Engineer: How does an antibody Fv hold a largely helical site where exposed leucines, which favor burial, sit beside acidic side chains, which need water or a countercharge? The target is actin-related protein 2/3 complex subunit 5A from flowering plants.

Target: MAEFVEADNAEAIIARIETKSRKIESLLKQYKHVEALKTALEGSPPKTRDERCKSANWIVVHRALMAIKDIDGMLNALDVEYYDILMKYLYRGLSTGDRPTCDQCLKIHEKLTERAGLGCILRCLTDTINTV

Starting Fv: VH: DVQLQESGPSLVKPSQTLSLTCSVTGDSVSEKAWSWIRKFPGNRLEYMGFVGAGGGTSYNPSLKSRISITRDTSKNQYYLDLNSVTTEDTATYYCANGTLKYWGQGTLVTVSA VL: DIVLTQSPATLSVTPGNSVSLSCRASQSIIPLLHWYQQKSHESPRLLIKYASRSMSGIPSRFSGSGSGTDFTLSINSVETEDFGMYFCQQMLRHPYTFGGGTKLEIK

Predicted structure:
Amino acid sequence: MAEFVEADNAEAIIARIETKSRKIESLLKQYKHVEALKTALEGSPPKTRDERCKSANWIVVHRALMAIKDIDGMLNALDVEYYDILMKYLYRGLSTGDRPTCDQCLKIHEKLTERAGLGCILRCLTDTINTV
Amino acid sequence: DVQLQESGPSLVKPSQTLSLTCSVTGDSVSEKAWSWIRKFPGNRLEYMGFVGAGGGTSYNPSLKSRISITRDTSKNQYYLDLNSVTTEDTATYYCANGTLKYWGQGTLVTVSA
Amino acid sequence: DIVLTQSPATLSVTPGNSVSLSCRASQSIIPLLHWYQQKSHESPRLLIKYASRSMSGIPSRFSGSGSGTDFTLSINSVETEDFGMYFCQQMLRHPYTFGGGTKLEIK
């Protein structure tokens, strides 16, 4: 198994996620929903195996995902390399079983599948290193 | 409102390349994903692959280097090339959109000497 | 590859009766499963997306349920126009795969 080297300790990673979370809350209060999601996806997933960091980042991404009303506009605004990251978080959301979360994730999944860019190719493969 | 129509030869000899065209109306080939699926005798469906936004492709690993899916956005068409066919490639070939909601009518291609 | 096993392979039914078709996945596919109908000499028709969401124009007698590995397509009060093949399909990961189908036929 390949060795995974973490760049920072969990406390440093959580602090950066908390800073990102405050920026996202500010953007959501300004009704800048697409910008909030872009901010959530930047630097995601955190480069760690620590589940506290992954769960903290999921909470931040989830908040931004649930705020999206214009899915086509959001996908137009995201660079294609973020589609793979987005799809990973959609699968995490679908795995929660929470009905409002699943409903939103399925709406986004359908629109993303309709576009099926390069990011979707990577998501069809197992990625044991960059898990969300 | 989206319509897809397959065209191409109905008979191909073994070892040749099977080439099909899908003509799309009611939507643009350039900004979305477009798929090929085939149905073998005996009702087994196989997803072959797609060409997506930006021209990227994804292929079923069972077809590996034999398959190529390309597009011509100026004609609003996309294409299937399947190299080195055998009688096992005899099937009805369908084009469809990325979500497999809209399908062409299908074209039977027989591979026979 | 994710294997989808459909049962039964053939289902004979008298019009007016209700039936259930099974699709079982070799691993969890969450609700990323679609159901298709294909009648003789026609292309596949998407009936139910994401396990339970009916497509526009599909009669209300069709419904889908399930998540994870076990999925069911239900047809209440089967009509003569419903006879044909039914396929399930997963869209969790490449290669996307279809089940082997259930043939619904008149008894």
């Amino acid at each position: 198994m390949a060795e995974f080297v973490e760049a920072d300790n969990a406390e440093a990673i959580i602090a950066r996620i908390e800073t990102k979370s405050r920026k996202i809350e500010s953007l959501l209060k300004q009704y800048k929903h697409v910008e909030a999601l872009k901010t959530a996806l930047e630097g995601s997933p955190p480069k760690t195996r620590d589940e506290r960091c992954k769960s903290a980042n999921w909470i931040v991404v989830h908040r931004a995902l649930m705020a999206i009303k214009d899915i086509d506009g959001m996908l137009n605004a995201l660079d294609v390399e973020y589609y793979d990251i987005l799809m990973k978080y959609l699968y995490r959301g679908l795995s929660t079983g929470d009905r409002p979360t699943c409903d939103q994730c399925l709406k986004i999944h359908e629109k993303l599948t309709e576009r099926a860019g390069l990011g979707c190719i990577l998501r069809c493969l197992t990625d044991t290193i960059n898990t969300v | 409102d989206v319509q897809l129509q397959e065209s191409g030869p109905s008979l191909v000899k073994p070892s040749q390349t099977l080439s099909l065209t899908c003509s799309v109306t009611g939507d643009s080939v350039s900004e979305k994903a477009w798929s090929w699926i085939r149905k073998f005798p005996g009702n087994r469906l196989e997803y072959m692959g797609f060409v997506g936004a930006g021209g990227g492709t994804s292929y079923n690993p069972s077809l590996k280097s034999r398959i190529s899916i390309t597009r011509d956005t100026s004609k609003n068409q996309y294409y299937l090339d399947l190299n080195s066919v055998t009688t096992e490639d005899t099937a009805t070939y369908y084009c469809a959109n990325g979500t497999l909601k809209y399908w062409g009518q299908g074209t039977l291609v027989t591979v026979s000497a | 590859d994710i294997v989808l096993t459909q049962s039964p392979a053939t289902l004979s039914v008298t019009p007016g009766n209700s039936v259930s078709l099974s699709c079982r996945a070799s691993q969890s596919i969450i609700p990323l499963l679609h159901w298709y109908q294909q009648k003789s000499h026609e292309s596949p028709r998407l009936l139910i997306k994401y396990a339970s969401r009916s497509m526009s124009g599909i009669p209300s007698r069709f419904s889908g349920s399930g998540s994870g590995t076990d999925f069911t397509l239900s047809i209440n009060s089967v009509e003569t126009e419903d006879f044909g093949m039914y396929f399930c399909q997963q869209m969790l990961r490449h290669p996307y795969t279809f089940g082997g189908g259930t043939k619904l036929e008149i008894k």

Analyst: It needs both oily and polar partners, each in its place. All structures and binding effects here are computed, not measured. Numbering is sequential along each chain; binder residues are marked VH or VL, and unmarked residues are the target's.

Engineer: Take VL I30K/K49R. VL Ile30 in CDR-L1 rests on Leu94, and framework VL Lys49 forms a salt bridge with Glu110. Where does this variant land relative to the starting parent?

Analyst: Below it, by prediction, so the parent stays. VL Arg49 keeps the bridge, but VL Lys30 leaves Leu94 and only grazes Ser95. Losing that hydrophobic contact is the likelier cost.

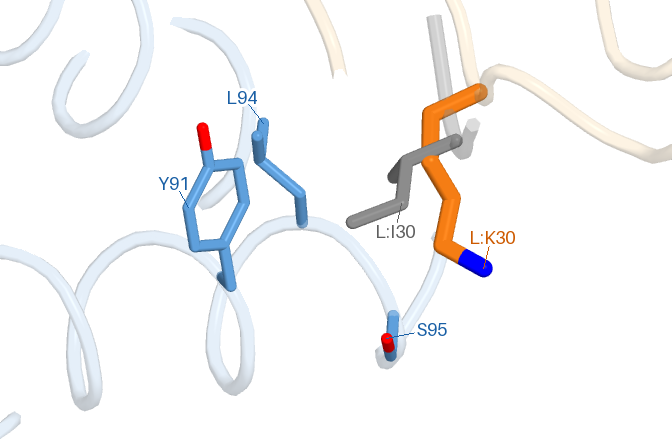
VL I30K near Tyr91, Leu94 and Ser95, with the old side chain gray, the new one orange and target residues blue. In every panel, a dashed line is a polar contact in that particular model; the text counts only contacts that most of the models share.

Engineer: VL Tyr50 in CDR-L2 lies against Leu106, His109 and Glu110, hydrogen bonding to His109 and the Glu110 backbone. VL Leu92 in CDR-L3 meets Tyr91 through packing and a backbone hydrogen bond. Does VL Y50I/L92W improve or worsen binding?

Analyst: It greatly worsens predicted binding and is dropped. No reliable pose emerges. Isoleucine cannot supply tyrosine's hydrogen bonds, though tryptophan's bulk may also contribute.

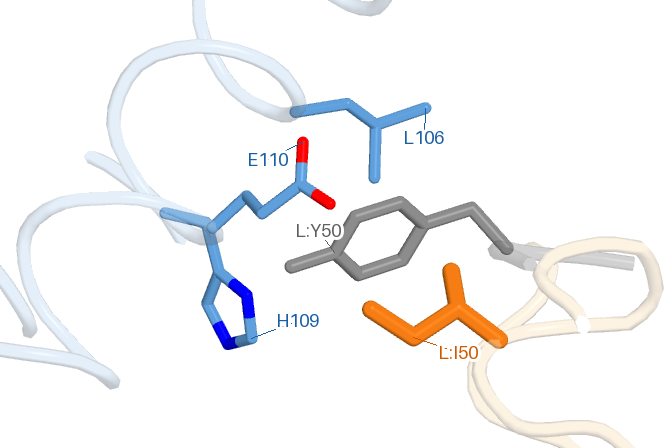
VL Y50I beside target Leu106, His109 and Glu110.

Engineer: VL Arg93 in CDR-L3 just brushes Cys124. Does VL R93Q compromise binding?

Analyst: No, it's a predicted improvement and becomes the parent. VL Gln93 scarcely reaches Leu125, while VH Phe50 picks up Gly117 and VL Arg53 slips off Leu106. These contacts don't clearly explain the gain.

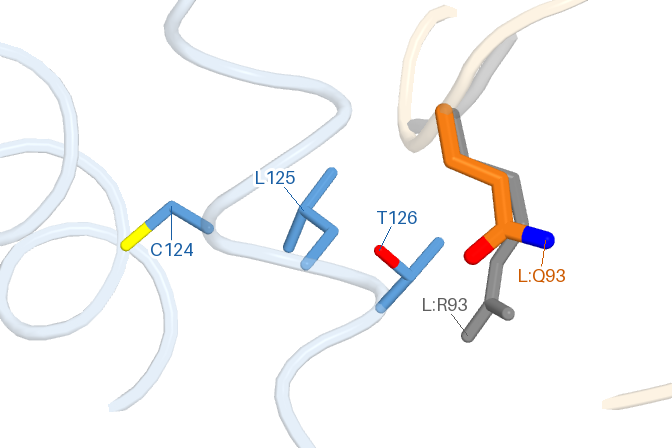
VL R93Q beside target Cys124, Leu125 and Thr126.

Engineer: VH Gly52 in CDR-H2 hardly meets Arg115, and VL Tyr96 in CDR-L3 leans on Leu118. Would VH G52S/VL Y96L strengthen the grip?

Analyst: Yes, modelled binding strengthens, and both mutations carry forward. VH Ser52 settles against Ala116, VL Leu96 keeps Leu118, and VH Ala53 and VH Thr99 gain packing on Arg115 and Glu110, respectively. The fit around the helix end probably tightens, but neither mutation can take sole credit.

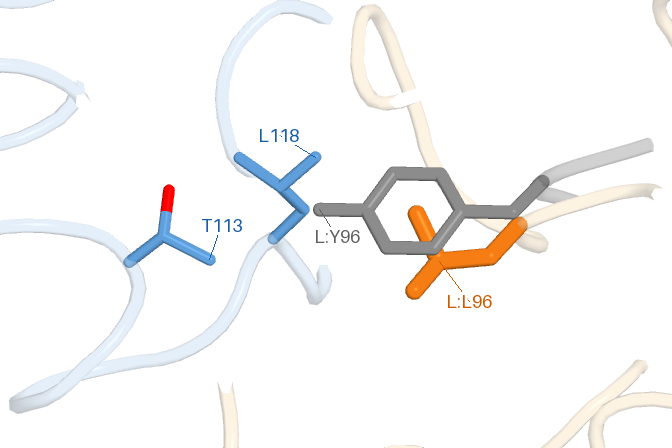
VL Y96L beside target Thr113 and Leu118.

Engineer: VH Glu31 in CDR-H1 skims Arg115, and VL His94 in CDR-L3 skims Leu118, Gly119 and Arg123. Where does VH E31S/VL H94Q land relative to the parent?

Analyst: On par in the predictions, so it isn't kept. VH Ser31 stays peripheral. VL Gln94 packs against Leu118, but VH Lys32 loses its salt bridge to Glu114, perhaps cancelling any benefit.

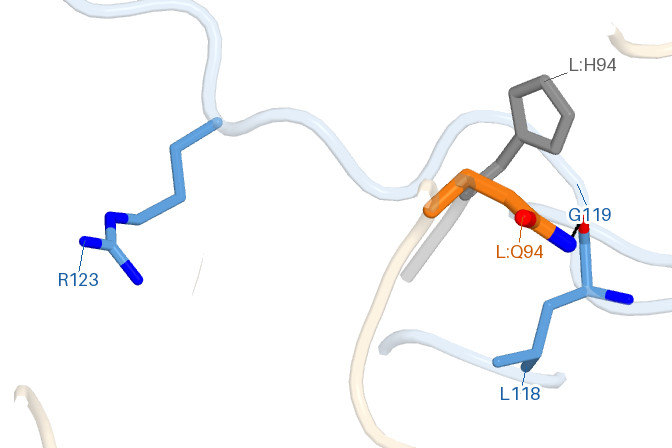
VL H94Q beside target Leu118, Gly119 and Arg123.

Engineer: VL L92M/H94Q changes that same histidine along with the leucine on Tyr91. Can you tell me whether it improves or worsens binding?

Analyst: Neither; the prediction looks neutral, and the parent stands. VL Met92 preserves both Tyr91 interactions, as a backbone hydrogen bond needs no particular side chain. VL Gln94 again meets Leu118, while VH Thr99 loses Glu110, plausibly an even trade.

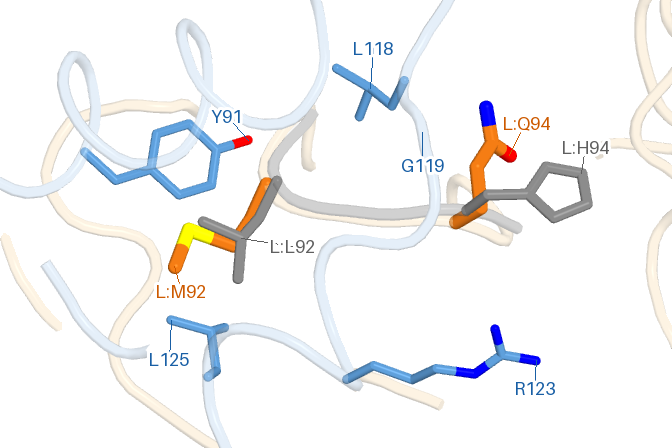
VL L92M/H94Q beside target Tyr91, Leu118, Gly119, Arg123 and Leu125.

Engineer: VL Y50M replaces the tyrosine spanning Leu106, His109 and Glu110. Does it compromise binding?

Analyst: Yes, predicted binding suffers severely, with no trustworthy pose, so tyrosine stays. This lone mutation suggests that hydrophobic bulk is insufficient: methionine has neither the flat ring nor the hydroxyl.

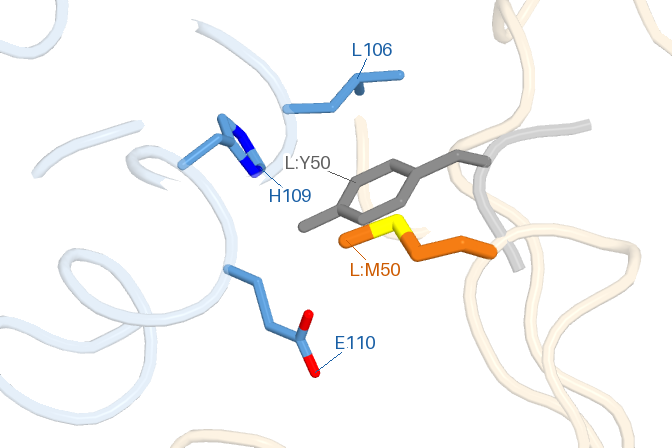
VL Y50M beside target Leu106, His109 and Glu110.

Engineer: VL Leu32 in CDR-L1 nestles among Tyr91, Leu94 and His109. VL Arg53 in CDR-L2 pairs with Asp103 and, in this parent, touches Leu106. Would VL L32E/R53L strengthen the grip?

Analyst: No, the computed grip is far weaker, and the pair is discarded. No dependable pose remains. Burying a carboxylate and removing a salt bridge could each be costly.

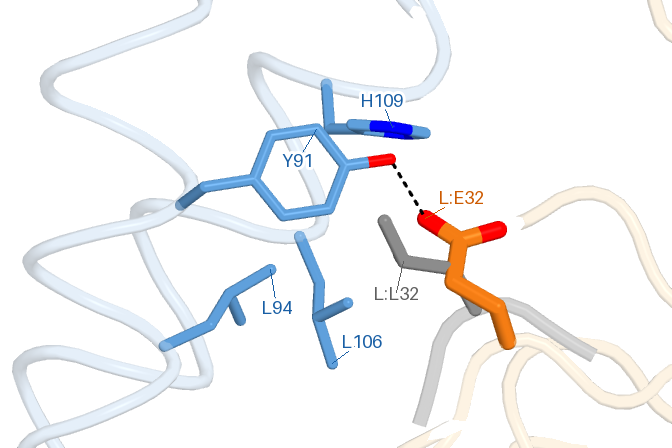
VL L32E beside target Tyr91, Leu94, Leu106 and His109.

Engineer: VL L32I/L96W alters that same nestled leucine and the one on Leu118. Where does it land relative to the parent?

Analyst: Far below it, by prediction, so both leucines stay. VL Ile32 loses Leu94, while VL Trp96 reaches Thr113 as well as Leu118. The VH Lys32 salt bridge disappears, along with VH packing on Arg115 and Ala116. Isoleucine's branching may fit poorly, or the large indole may displace VH.

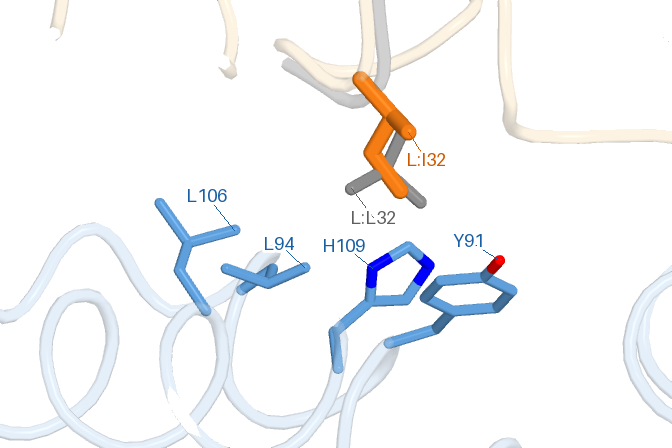
VL L32I beside target Tyr91, Leu94, Leu106 and His109.

Engineer: VL Pro31 in CDR-L1 grazes Leu106, where VL Tyr50 also sits while bonding to His109 and Glu110. Does VL P31D/Y50A improve or worsen binding?

Analyst: It worsens predicted binding and is dropped. VL Ala50 retains only Leu106, and VL Asp31 hardly reaches Leu94. The missing ring and hydrogen bonds probably matter, though the contacts don't explain why this costs less than methionine does.

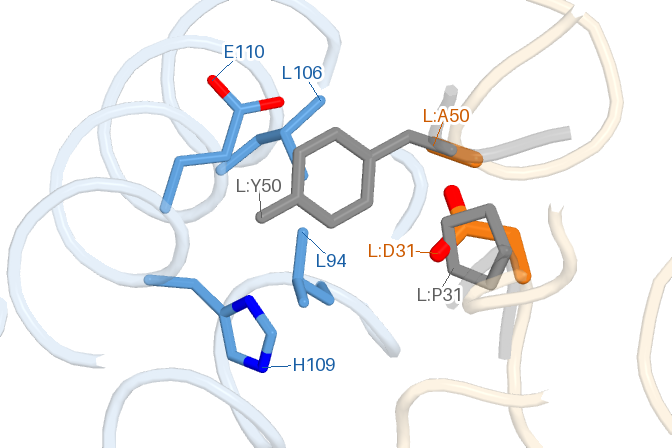
VL P31D/Y50A beside target Leu94, Leu106, His109 and Glu110.

Engineer: In CDR-H2, VH Phe50 covers Ala116, Gly117 and Leu118, and VH Ser52 touches Ala116. Does VH F50T/S52R compromise binding?

Analyst: No, it's predicted to match the parent, which stays. VH Thr50 makes no lasting contact and VH Thr99 loses Glu110, but VH Arg52 packs against Ala116 and hydrogen bonds to its backbone, possibly compensating.

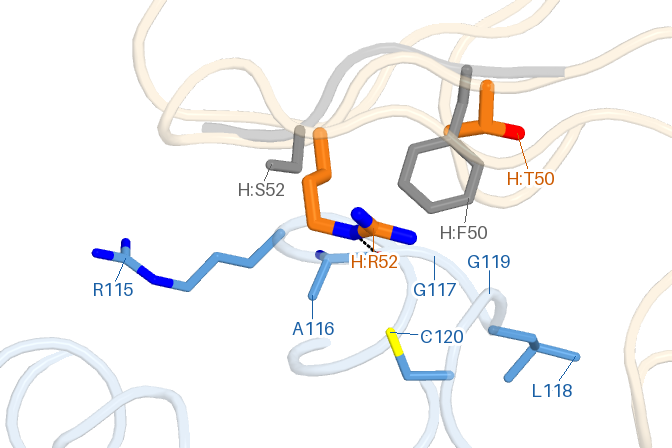
VH F50T/S52R beside the target stretch from Arg115 to Cys120.

Engineer: VL P31V/L92M changes the proline skirting Leu106 and the leucine on Tyr91. Would it strengthen the grip?

Analyst: Yes, predicted binding strengthens, making this the parent. VL Val31 now presses on Leu106, and VL Met92 holds Tyr91 as leucine does. Valine's added hydrophobic contact is the likelier cause, since the methionine also appears in a neutral pair, but no step isolates it.

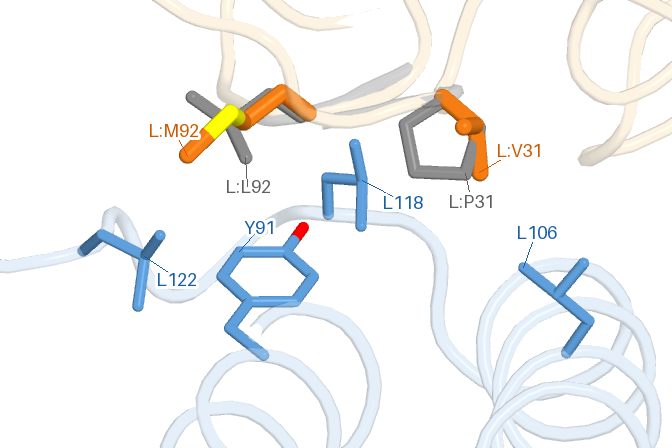
VL P31V/L92M with target Tyr91, Leu106, Leu118 and Leu122.

Engineer: VL His94 and VL Leu96 now both rest on Leu118. Where does VL H94Q/L96Y land relative to this parent?

Analyst: Below it in the predictions, so neither is kept. VL Gln94 has no stable contact, while VL Tyr96 keeps Leu118 and hydrogen bonds to its backbone. That bond apparently cannot offset the lost packing or the added bulk.

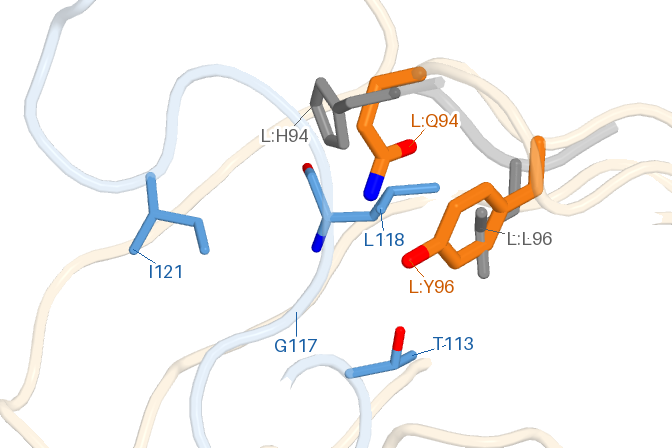
VL H94Q/L96Y beside target Thr113, Gly117, Leu118 and Ile121.

Engineer: VH Gly98 in CDR-H3 lightly touches Thr113. Can you tell me whether VH G98A improves or worsens binding?

Analyst: Neither; computed binding is about level, so glycine stays. The new methyl meets Thr113 and Glu114, but the VH Lys32 bridge to Glu114 is lost, which may offset it.

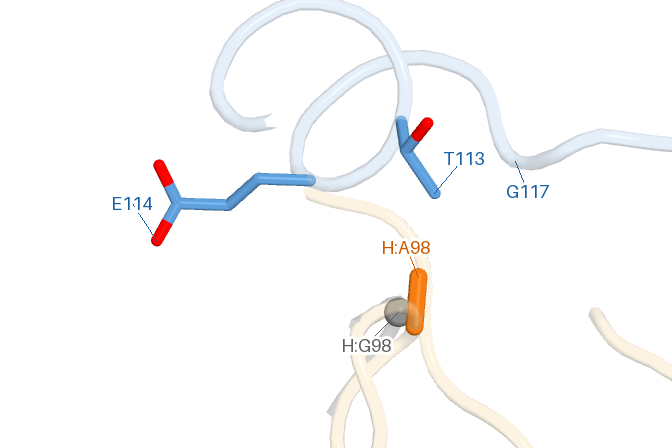
VH G98A beside target Thr113, Glu114 and Gly117.

Engineer: Which design comes out best overall?

Analyst: The one carrying VH G52S and VL P31V/L92M/R93Q/Y96L. Its predicted binding is far better than the start's, and its interface is modelled with confidence.

Sequence: VH: DVQLQESGPSLVKPSQTLSLTCSVTGDSVSEKAWSWIRKFPGNRLEYMGFVSAGGGTSYNPSLKSRISITRDTSKNQYYLDLNSVTTEDTATYYCANGTLKYWGQGTLVTVSA VL: DIVLTQSPATLSVTPGNSVSLSCRASQSIIVLLHWYQQKSHESPRLLIKYASRSMSGIPSRFSGSGSGTDFTLSINSVETEDFGMYFCQQMMQHPLTFGGGTKLEIK

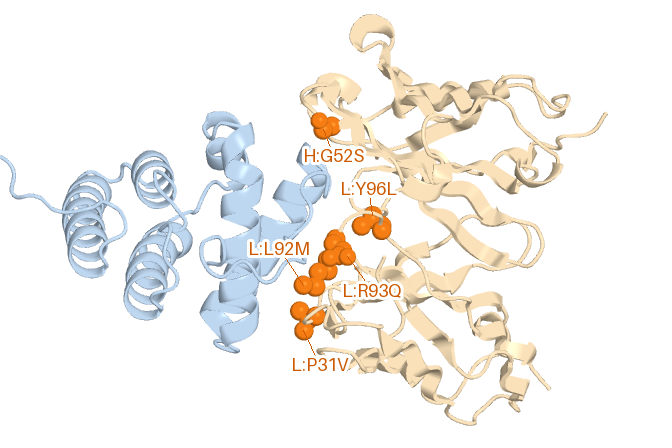
The whole final complex, with the target pale blue, the binder pale orange and side chains that differ from the start as orange spheres.

Engineer: What does this target want from a binder?

Analyst: The predictions most clearly favor VL Tyr50, combining ring packing with hydrogen bonds at His109 and Glu110. On evidence from paired mutations, they also favor aliphatic VL Ile30, VL Val31 and VL Leu32 over Tyr91, Leu94 and Leu106, leucine or methionine at VL 92, and VL Leu96 on Leu118.

Around that core, the favored design keeps positive charges facing acids: VH Lys32 at Glu114, VL Lys49 at Glu110 and VL Arg53 at Asp103. VH Ala33 and VH Ala53 hold the helix end through backbone hydrogen bonds, while VH Phe50 and VH Ser52 cover Ala116, although threonine and arginine together do about as well there.

The predictions argue against replacing VL Tyr50 and, less certainly, against charges at VL 30 to 32, isoleucine at VL 32, aromatics at VL 96, and expecting a gain from packing that costs a salt bridge.